Client: The target is a WXG100 family type VII secretion target from Streptosporangiales: MTPDEIDLLGRRLGRHADAIRRGLAEVRTRAEGMTWTGPARQRFDHDLGRELKAGARLADDIAHCAADLREAGRRLDEILTGLRADERDVRDAYPAYLREQGIEGPVFQAAIAELPDPLDPEWARLARRVLGHTHTRGLL

The starting antibody Fv is: VH: EVQLQQSGAELVRPGASVKLSCTASGFTSEDYLTHWVKQRPEQGLEWIGRIIPEDSDTRYAPKFQDKATITADTSSNTAYLQLSSLTSEDTAVYYCTRHEWNIFYSRYYWGQGTTLTVSS VL: DIQMTQTTSSLSASLGDRVTISCRASQDVFNYLNWYQQKPDGTVKLLIYYASNLGSGVPSRFSGSGSGTDYSLTISNLEQEDIATYFCQQTHVHPHTFGGGTKVEIK

Backbone model:
């Protein structure tokens, strides 16, 4: 899933939590409007109160999951953008960096060949070491 | 089942601004984004940016960051593209696309395009 | 930015031919790759999403394949209505980038 897709999913879950809350409020209102009384009504009110409370906890849990999912989508977008920028800038600077370290010949070639795959978190660490900064904040 | 209707062709002078519109109709989903795309014969298709209309969350391609402003009005199912400080480089056909997505499907609808001509 | 390359800018084929259009990404796009058809009148339609999924209402003669950096669109039985320009687009990361297009003509 892309960052946008994760965010859309979180938004959908949030709407489901809101729908649950509206349904619970409607049930409470209709029950409060009923005019029957007696021991059976008292047991009904007690049992309904428990179910409404459980439903509210479920809606809260879904809302928290939705918020976490949207945060994850936002963070993933930032991380992917940062890692691509780090890779680009490191690839441009890395040959000169290796030469400044005195690395030449087969060791130089091996170091180039061992650069990480795209989107590897190691690009952020390499950027800090090679460039003195990273586009990917808070990853490590 | 979703149709996107874009505003009509525009002829404008350099330095002006223009606001293009894109209205969705038919049976629509709440889970969507709207994108804007620029097309020129020699430059091909370029993604300008996208908006999630629910809270106007926008993202732009870097080259359009200072050129384009994407907005939306959910009550009218309309998205807008505003282009500022127009030059001849802005002469193009502009498309809106609507991406309706969930875990079961991904659907892309395209508007008919709006021709913008920037001429002195 | 991820560069998308369609090496063939135009091709001619006969009715009934099997046509394959290639798209190469400058880096892995993890199958977040769409194919679009643009008719001569400018009308654009989704054909394939997520590298291989057939879009709604799209004829089964269209198929997508590939992974990593190399993707293809195949038309198994070229028809007159398939005269169009075909674009790939990566949707993995912003900005979403397009290939240069491949124009298909009937001989």
């Amino acid at each position: 899933m892309t960052p946008d897709e994760i965010d859309l999913l979180g938004r959908r879950l949030g709407r489901h939590a809101d729908a649950i809350r509206r349904g619970l409020a409607e049930v409470r209102t209709r029950a409060e409007g009923m005019t029957w009384t007696g021991p059976a009504r008292q047991r009904f009110d007690h049992d309904l109160g428990r179910e409404l409370k459980a439903g509210a906890r479920l809606a809260d849990d879904i809302a928290h999951c939705a918020a976490d999912l949207r945060e994850a989508g936002r963070r993933l977008d930032e991380i992917l953008t940062g890692l691509r920028a780090d890779e680009r800038d490191v690839r441009d600077a890395y040959p000169a960096y290796l030469r400044e370290q005195g690395i030449e010949g087969p060791v130089f070639q091996a170091a180039i060949a061992e650069l990480p795959d795209p989107l590897d978190p190691e690009w952020a660490r390499l950027a800090r070491r090679v460039l003195g900064h990273t586009h990917t904040r808070g990853l490590l | 089942e979703v149709q996107l209707q874009q505003s009509g062709a525009e002829l404008v002078r350099p330095g002006a601004s223009v606001k293009l519109s894109c209205t969705a109709s038919g049976f629509t989903s709440e889970d969507y984004l709207t994108h804007w795309v620029k097309q020129r014969p020699e430059q091909g298709l370029e993604w300008i940016g996208r908006i999630i209309p629910e809270d106007s969350d926008t993202r732009y391609a870097p080259k359009f960051q200072d050129k384009a402003t994407i907005t939306a009005d959910t009550s009218s199912n309309t998205a807008y593209l505003q282009l500022s400080s127009l030059t001849s480089e802005d002469t193009a056909v502009y498309y809106c696309t609507r991406h309706e997505w969930n875990i079961f499907y991904s659907r892309y609808y395209w508007g008919q395009g709006t021709t913008l001509t920037v001429s002195s | 930015d991820i560069q998308m390359t369609q090496t063939t800018s135009s091709l001619s084929a006969s009715l009934g031919d099997r046509v394959t259009i290639s798209c190469r990404a400058s880096q892995d796009v993890f199958n977040y790759l769409n194919w679009y058809q643009q008719k001569p009148d400018g009308t654009v339609k989704l054909l394939i999403y997520y590298a291989s999924n057939l879009g709604s209402g799209v004829p089964s003669r269209f198929s997508g394949s590939g992974s990593g950096t190399d993707y293809s669109l195949t038309i198994s039985n070229l028809e007159q209505e398939d005269i169009a320009t075909y674009f790939c687009q990566q949707t993995h990361v912003h900005p979403h980038t397009f290939g240069g297009g491949t124009k298909v003509e009937i001989k």

How does it sit?

Consultant: Mostly against the target's helices. Every structure and binding outcome here is computed, and none has been measured. Numbering runs sequentially along each chain.

Acidic residues in heavy-chain CDR-H1 and CDR-H2 pair with the target's Arg11, Arg12, Arg15 and Arg70, while heavy-chain Arg50 and Arg59 pair with its Asp4 and Asp77. Heavy-chain Trp101, in CDR-H3, rests on target Met1, Glu5, Leu8 and Leu9. The light chain reaches the target's N-terminus, Asp4, Arg84 and the loop residue Leu119.

Client: What does the first trial, histidine in place of heavy-chain Arg59, do?

Consultant: It is predicted to weaken binding. The salt bridge from CDR-H2 to target Asp77 becomes a hydrogen bond, and a shorter, mostly neutral histidine is probably a poorer partner for that carboxylate. The starting design remains the baseline.

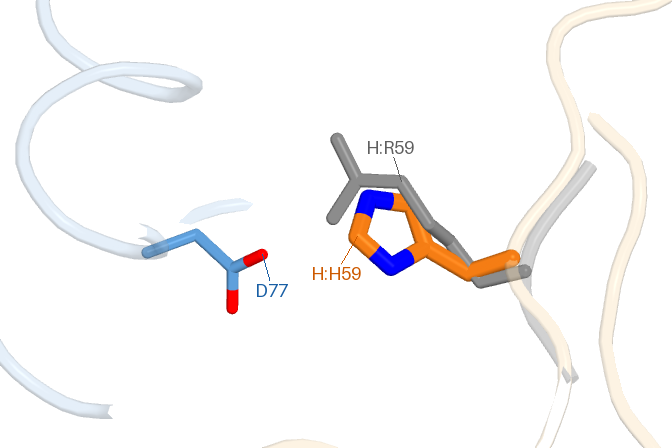
Histidine in place of heavy-chain Arg59 beside target Asp77, with the old side chain gray, the new one orange and target residues blue. In every panel, a dashed line is a polar contact in that particular model; the text counts only contacts that most of the models share.

Client: And lysine in place of light-chain His94, in CDR-L3?

Consultant: This is predicted to strengthen binding, and it becomes the baseline. Histidine hydrogen-bonds to target Asp4. Lysine forms salt bridges with both Asp4 and Asp77, and its backbone hydrogen-bonds to target Arg84. A long, positive side chain appears to suit this acidic spot.

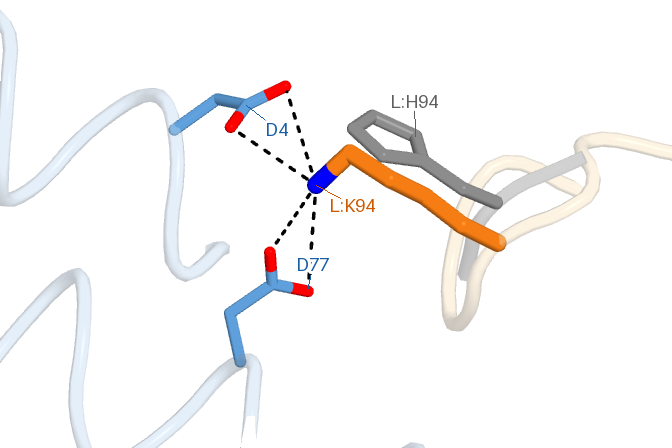
Lysine in place of light-chain His94, with target Asp4 and Asp77.

Client: Next, leucine in place of heavy-chain Glu30, with isoleucine in place of light-chain Gln27?

Consultant: The pair is predicted to strengthen binding, so both carry forward. In CDR-H1, leucine still lies against target Arg15 but gives up the salt bridge. In CDR-L1, glutamine rests on target Pro118, whereas isoleucine also reaches Arg84 and Leu119. That extra nonpolar contact may help, but neither change can take the credit alone.

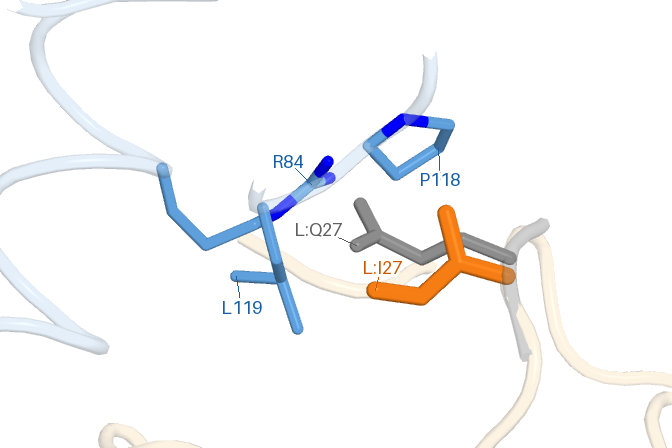
Isoleucine in place of light-chain Gln27, with target Arg84, Pro118 and Leu119.

Client: Threonine in place of heavy-chain Asn102, and leucine in place of light-chain His96?

Consultant: Predicted binding hardly moves, so the baseline stands. Both CDR3 positions look peripheral: threonine grazes target Arg12 just as asparagine does, and leucine loses only a faint touch on target Asp4.

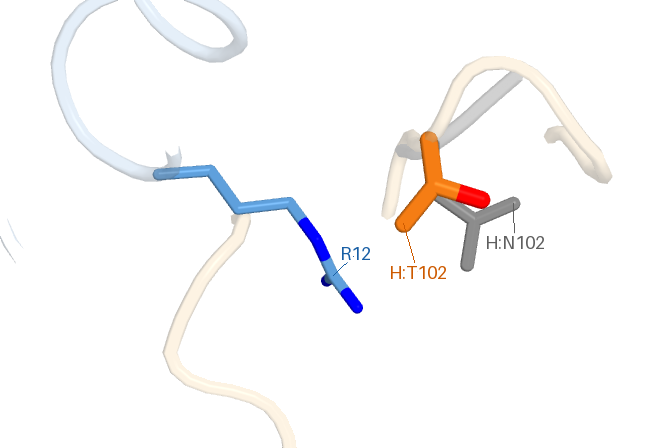
Threonine in place of heavy-chain Asn102, with target Arg12.

Client: What about glutamine in place of light-chain Ile27, and threonine in place of light-chain Val93?

Consultant: They leave predicted binding about level and are not kept. Glutamine gives up target Pro118 and Leu119, and threonine, in CDR-L3, keeps Leu80 while leaving Thr81. Both hydrogen-bond to target Arg84, which may offset the lost packing.

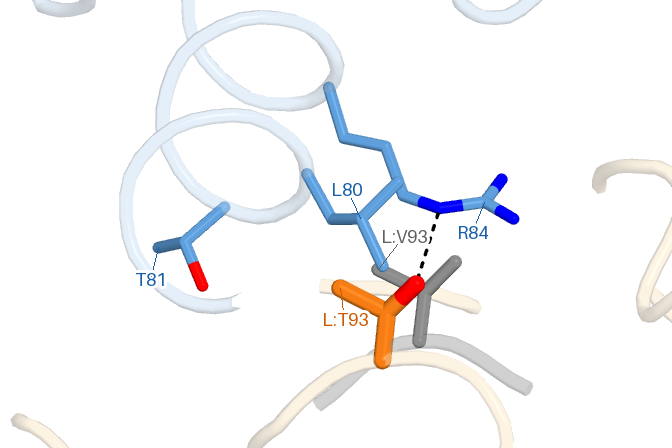
Threonine in place of light-chain Val93, with target Leu80, Thr81 and Arg84.

Client: Glycine in place of heavy-chain Leu33, plus aspartate in place of heavy-chain Asn102?

Consultant: This trial is predicted to weaken binding sharply and is dropped. Leu33, in CDR-H1, nestles against target Asp4 and Leu8, and glycine has no side chain to fill that space. Aspartate loses only a glancing contact with target Arg12, so glycine is the likelier cause.

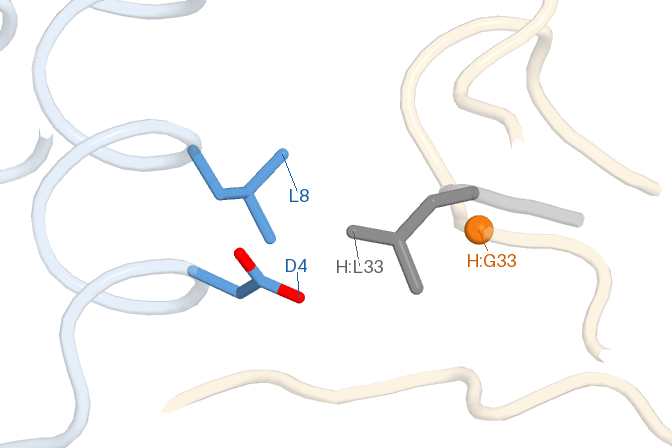
Glycine in place of heavy-chain Leu33, with target Asp4 and Leu8.

Client: Histidine in place of light-chain Tyr32?

Consultant: Binding is predicted to stay much the same, and so does the baseline. The smaller CDR-L1 ring still covers target Met1 and Thr2. Tyrosine's hydrogen bond to the Met1 backbone disappears, apparently at little cost.

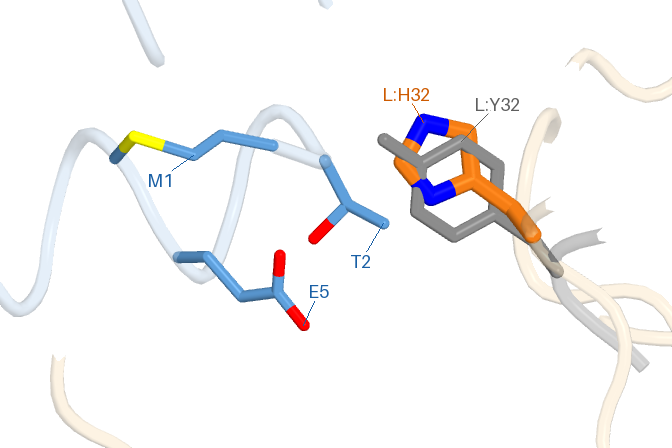
Histidine in place of light-chain Tyr32, with target Met1, Thr2 and Glu5.

Client: Glutamate in place of heavy-chain Leu30, with leucine in place of heavy-chain Arg50?

Consultant: These are predicted to weaken binding greatly, and neither stays. The variant has no reliable modelled placement, so its contacts are unknown. Earlier designs tolerate Glu30, which points to the loss of the CDR-H2 salt bridge between Arg50 and target Asp4.

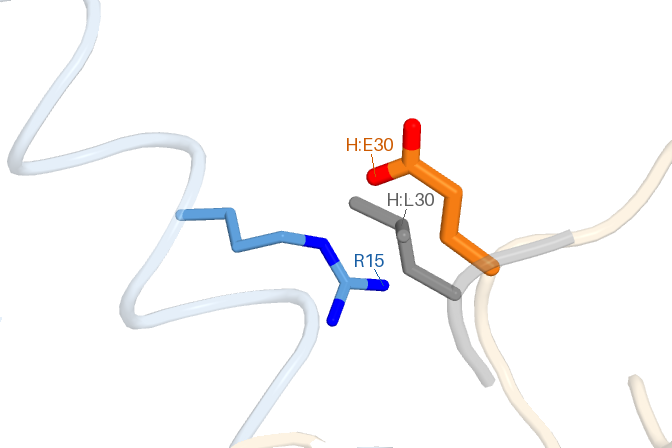
Glutamate in place of heavy-chain Leu30, with target Arg15.

Client: How about glutamate in place of heavy-chain Asp57, valine in place of light-chain Ile27, and aspartate in place of light-chain Val93?

Consultant: Together they are predicted to weaken binding, so the baseline holds. Glutamate, in CDR-H2, gains a salt bridge with target Arg11 but remains near the like charge of Asp7. Aspartate leaves target Leu80 and Thr81 for Leu119 and a salt bridge with Arg84. Valine keeps only target Pro118, and heavy-chain Trp101 loses target Leu9. Lost packing may outweigh the new charge pairs.

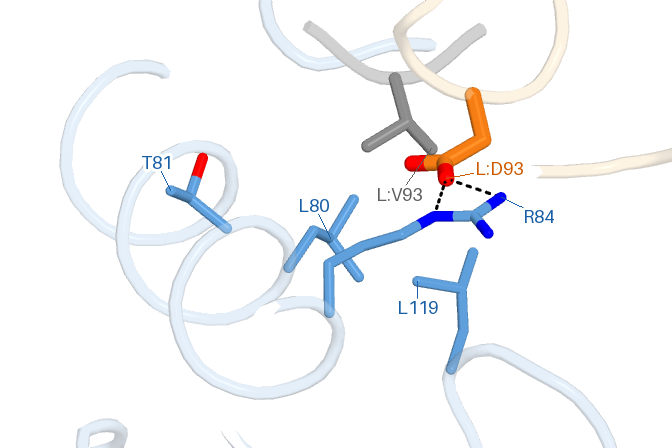
Aspartate in place of light-chain Val93, with target Leu80, Thr81, Arg84 and Leu119.

Client: Asparagine in place of heavy-chain Leu30, and lysine in place of heavy-chain Leu33?

Consultant: Predicted binding weakens severely, and both are discarded. No dependable arrangement of the complex emerges. Lysine may put a charge where leucine meets the target's nonpolar Leu8, though asparagine, replacing the leucine against Arg15, could contribute.

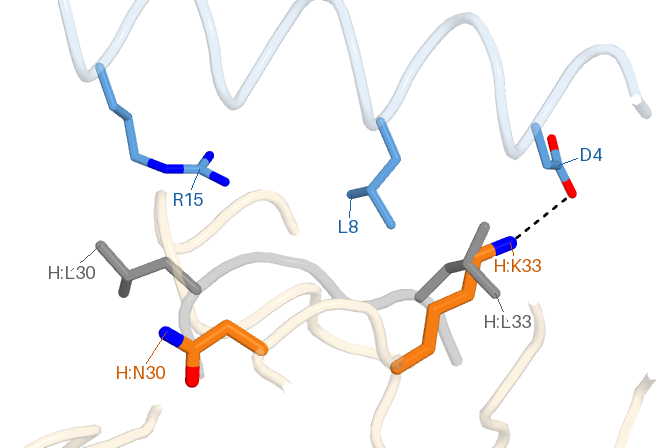
Lysine in place of heavy-chain Leu33 and asparagine in place of heavy-chain Leu30, with target Asp4, Leu8 and Arg15.

Client: Phenylalanine in place of heavy-chain Asn102, with isoleucine in place of light-chain Thr91?

Consultant: There is no clear shift in predicted binding, and the baseline stays. Phenylalanine finds no lasting contact, and isoleucine, in CDR-L3, only brushes target Thr2, as threonine does. Nearby, light-chain Tyr50 takes over the hydrogen bond to target Glu5 from heavy-chain Trp101.

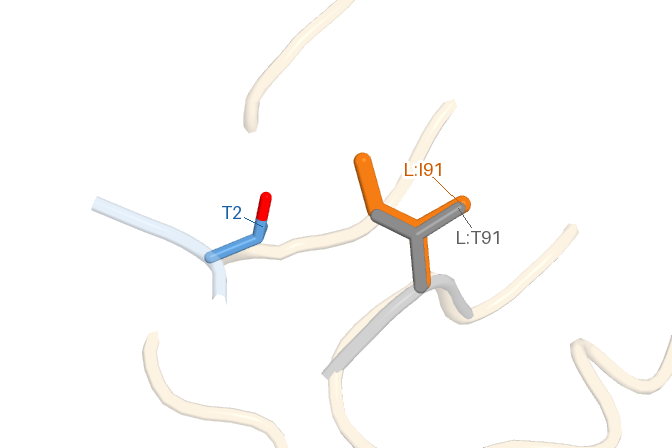
Isoleucine in place of light-chain Thr91, with target Thr2.

Client: Tyrosine in place of light-chain Phe30?

Consultant: Predicted binding is essentially unchanged, so phenylalanine remains. Neither ring holds a steady target contact from this CDR-L1 position here, so the added hydroxyl seems to have nothing to engage.

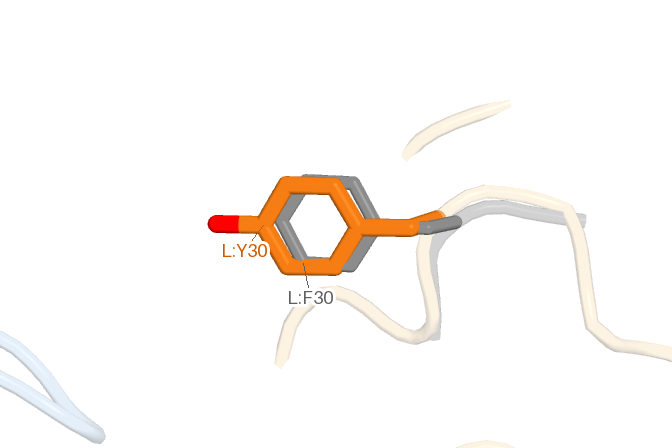
Tyrosine in place of light-chain Phe30, with no target residue close enough to draw.

Client: Lysine in place of heavy-chain Leu30, proline in place of heavy-chain Asp31, and threonine in place of light-chain Ile27?

Consultant: The set is predicted to weaken binding drastically and is not adopted. Its position on the target is too uncertain to read contacts from. Proline cannot make Asp31's salt bridges with target Arg12 and Arg15, and may distort CDR-H1, but the other changes could share the blame.

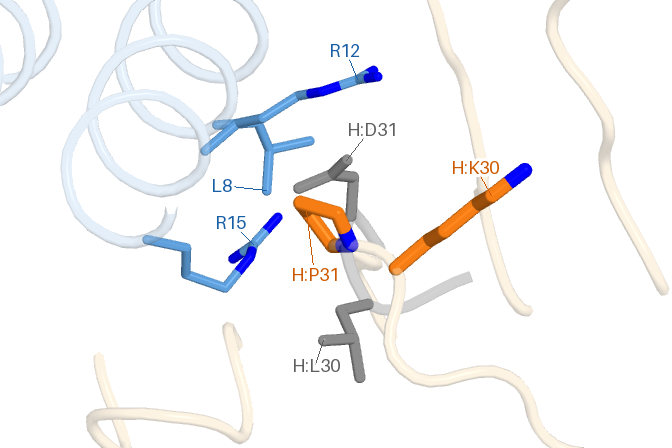
Proline in place of heavy-chain Asp31 and lysine in place of heavy-chain Leu30, overlaid on the baseline's pose with target Leu8, Arg12 and Arg15.

Client: In the light chain, histidine in place of Tyr32, and phenylalanine in place of both His92 and Val93?

Consultant: This combination is predicted to strengthen binding and becomes the baseline. In CDR-L3, Phe92 settles onto target Leu80, which histidine only skims. Phe93 lies against target Arg84 and Leu119, where valine meets Leu80 and Thr81. Light-chain Phe30 also reaches Leu119. His32 still covers target Met1 and Thr2, and makes little difference alone, so the new rings on this largely nonpolar surface probably supply the gain.

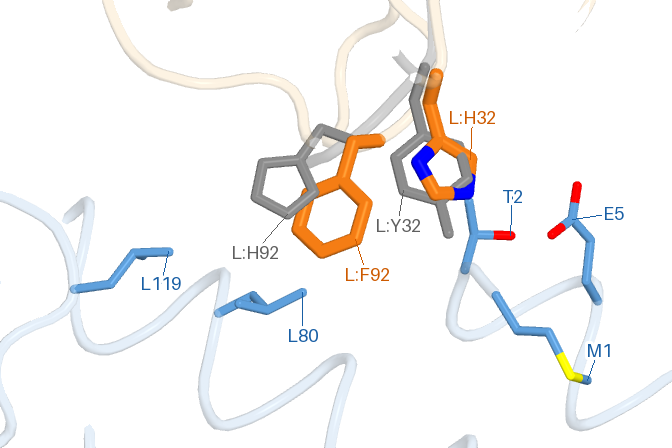
Histidine in place of light-chain Tyr32 and phenylalanine in place of light-chain His92, with target Met1, Thr2, Glu5, Leu80 and Leu119.

Client: Threonine in place of heavy-chain Leu33, isoleucine in place of heavy-chain Asp55, and tyrosine in place of light-chain Thr91?

Consultant: They are predicted to weaken binding substantially, and none is retained. Threonine leaves target Asp4 and scarcely reaches Leu8. Isoleucine, in CDR-H2, touches target Arg11 but forfeits the salt bridges with it and Arg70, while heavy-chain Ile52 and Glu54 lose their own Arg11 contacts. Tyrosine's firmer contact with target Thr2 apparently cannot compensate.

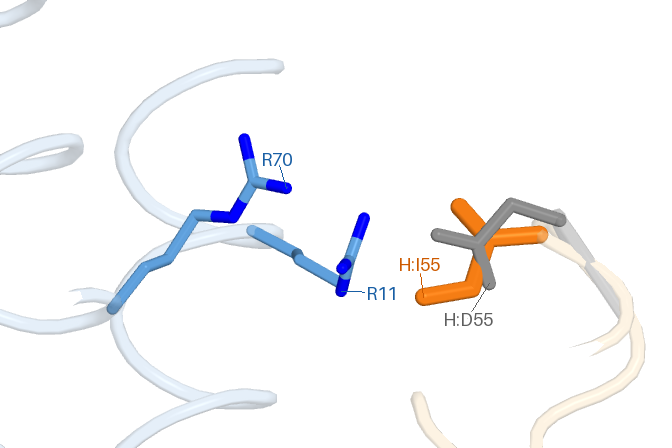
Isoleucine in place of heavy-chain Asp55, with target Arg11 and Arg70.

Client: Valine in place of heavy-chain Ile52, with tryptophan in place of light-chain Phe93?

Consultant: Binding is predicted to weaken, so the baseline is kept. Valine still meets target Arg11, and tryptophan still meets Arg84 and Leu119. Light-chain Ile27 slips off Arg84, but the contacts explain little else.

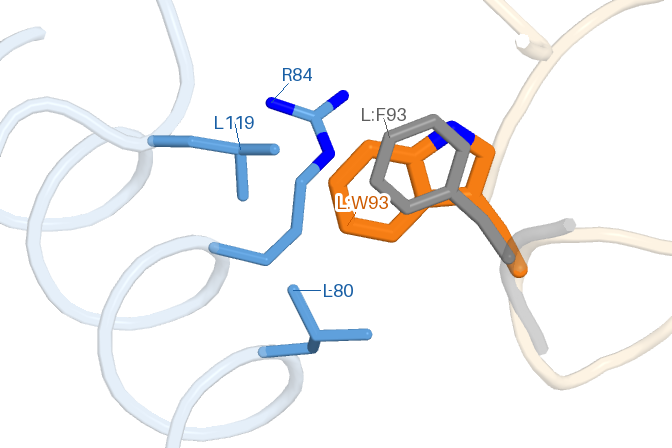
Tryptophan in place of light-chain Phe93, with target Leu80, Arg84 and Leu119.

Client: And lysine in place of heavy-chain Leu30, by itself?

Consultant: It makes little difference to predicted binding, and leucine stays. Lysine also lies along target Arg15 despite their like charges, perhaps through its hydrocarbon stretch. This suggests that Pro31 or Thr27 drives the loss in the earlier trial containing Lys30.

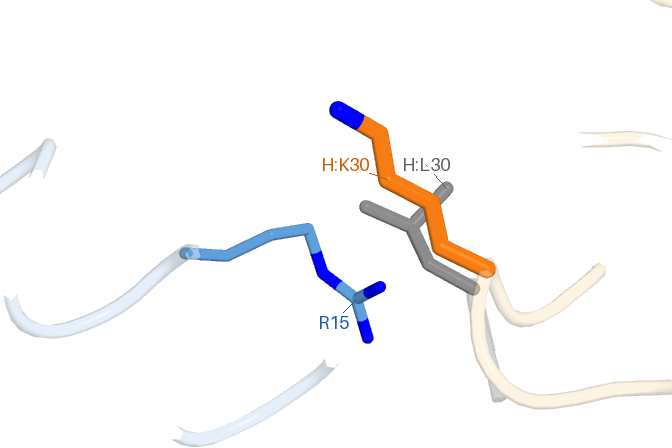
Lysine in place of heavy-chain Leu30, with target Arg15.

Client: Which design is best overall?

Consultant: The one with heavy-chain Leu30 and light-chain Ile27, His32, Phe92, Phe93 and Lys94. It is predicted to bind far more strongly than the starting design, with a confidently modelled interface: VH: EVQLQQSGAELVRPGASVKLSCTASGFTSLDYLTHWVKQRPEQGLEWIGRIIPEDSDTRYAPKFQDKATITADTSSNTAYLQLSSLTSEDTAVYYCTRHEWNIFYSRYYWGQGTTLTVSS VL: DIQMTQTTSSLSASLGDRVTISCRASIDVFNHLNWYQQKPDGTVKLLIYYASNLGSGVPSRFSGSGSGTDYSLTISNLEQEDIATYFCQQTFFKPHTFGGGTKVEIK

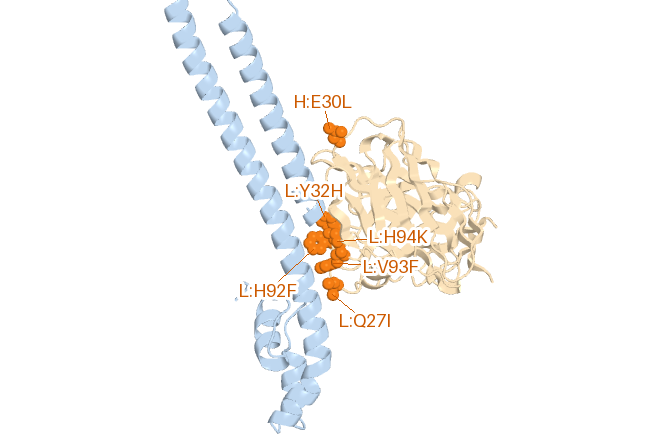
The whole final complex, with the target pale blue, the binder pale orange and side chains that differ from the start as orange spheres.

Client: So what does this target want from a binder?

Consultant: The predictions favor long, positive side chains facing target Asp4 and Asp77: heavy-chain Arg50 and Arg59, and light-chain Lys94. They favor acids at heavy-chain 31, 54 and 55, facing the target's arginines, and leucine at heavy-chain 33 against target Leu8. Heavy-chain Trp101 keeps its place on the target's N-terminal stretch, though no trial varies it. Around target Leu80, Arg84 and Leu119, they favor phenylalanines at light-chain 92 and 93, alongside Ile27.

Heavy-chain 30 and light-chain 32 look more forgiving. The predictions argue against shrinking or charging heavy-chain Leu33, or removing the salt bridges of heavy-chain Asp31, Arg50, Asp55 and Arg59, although among these changes only the one at Arg59 is tried alone.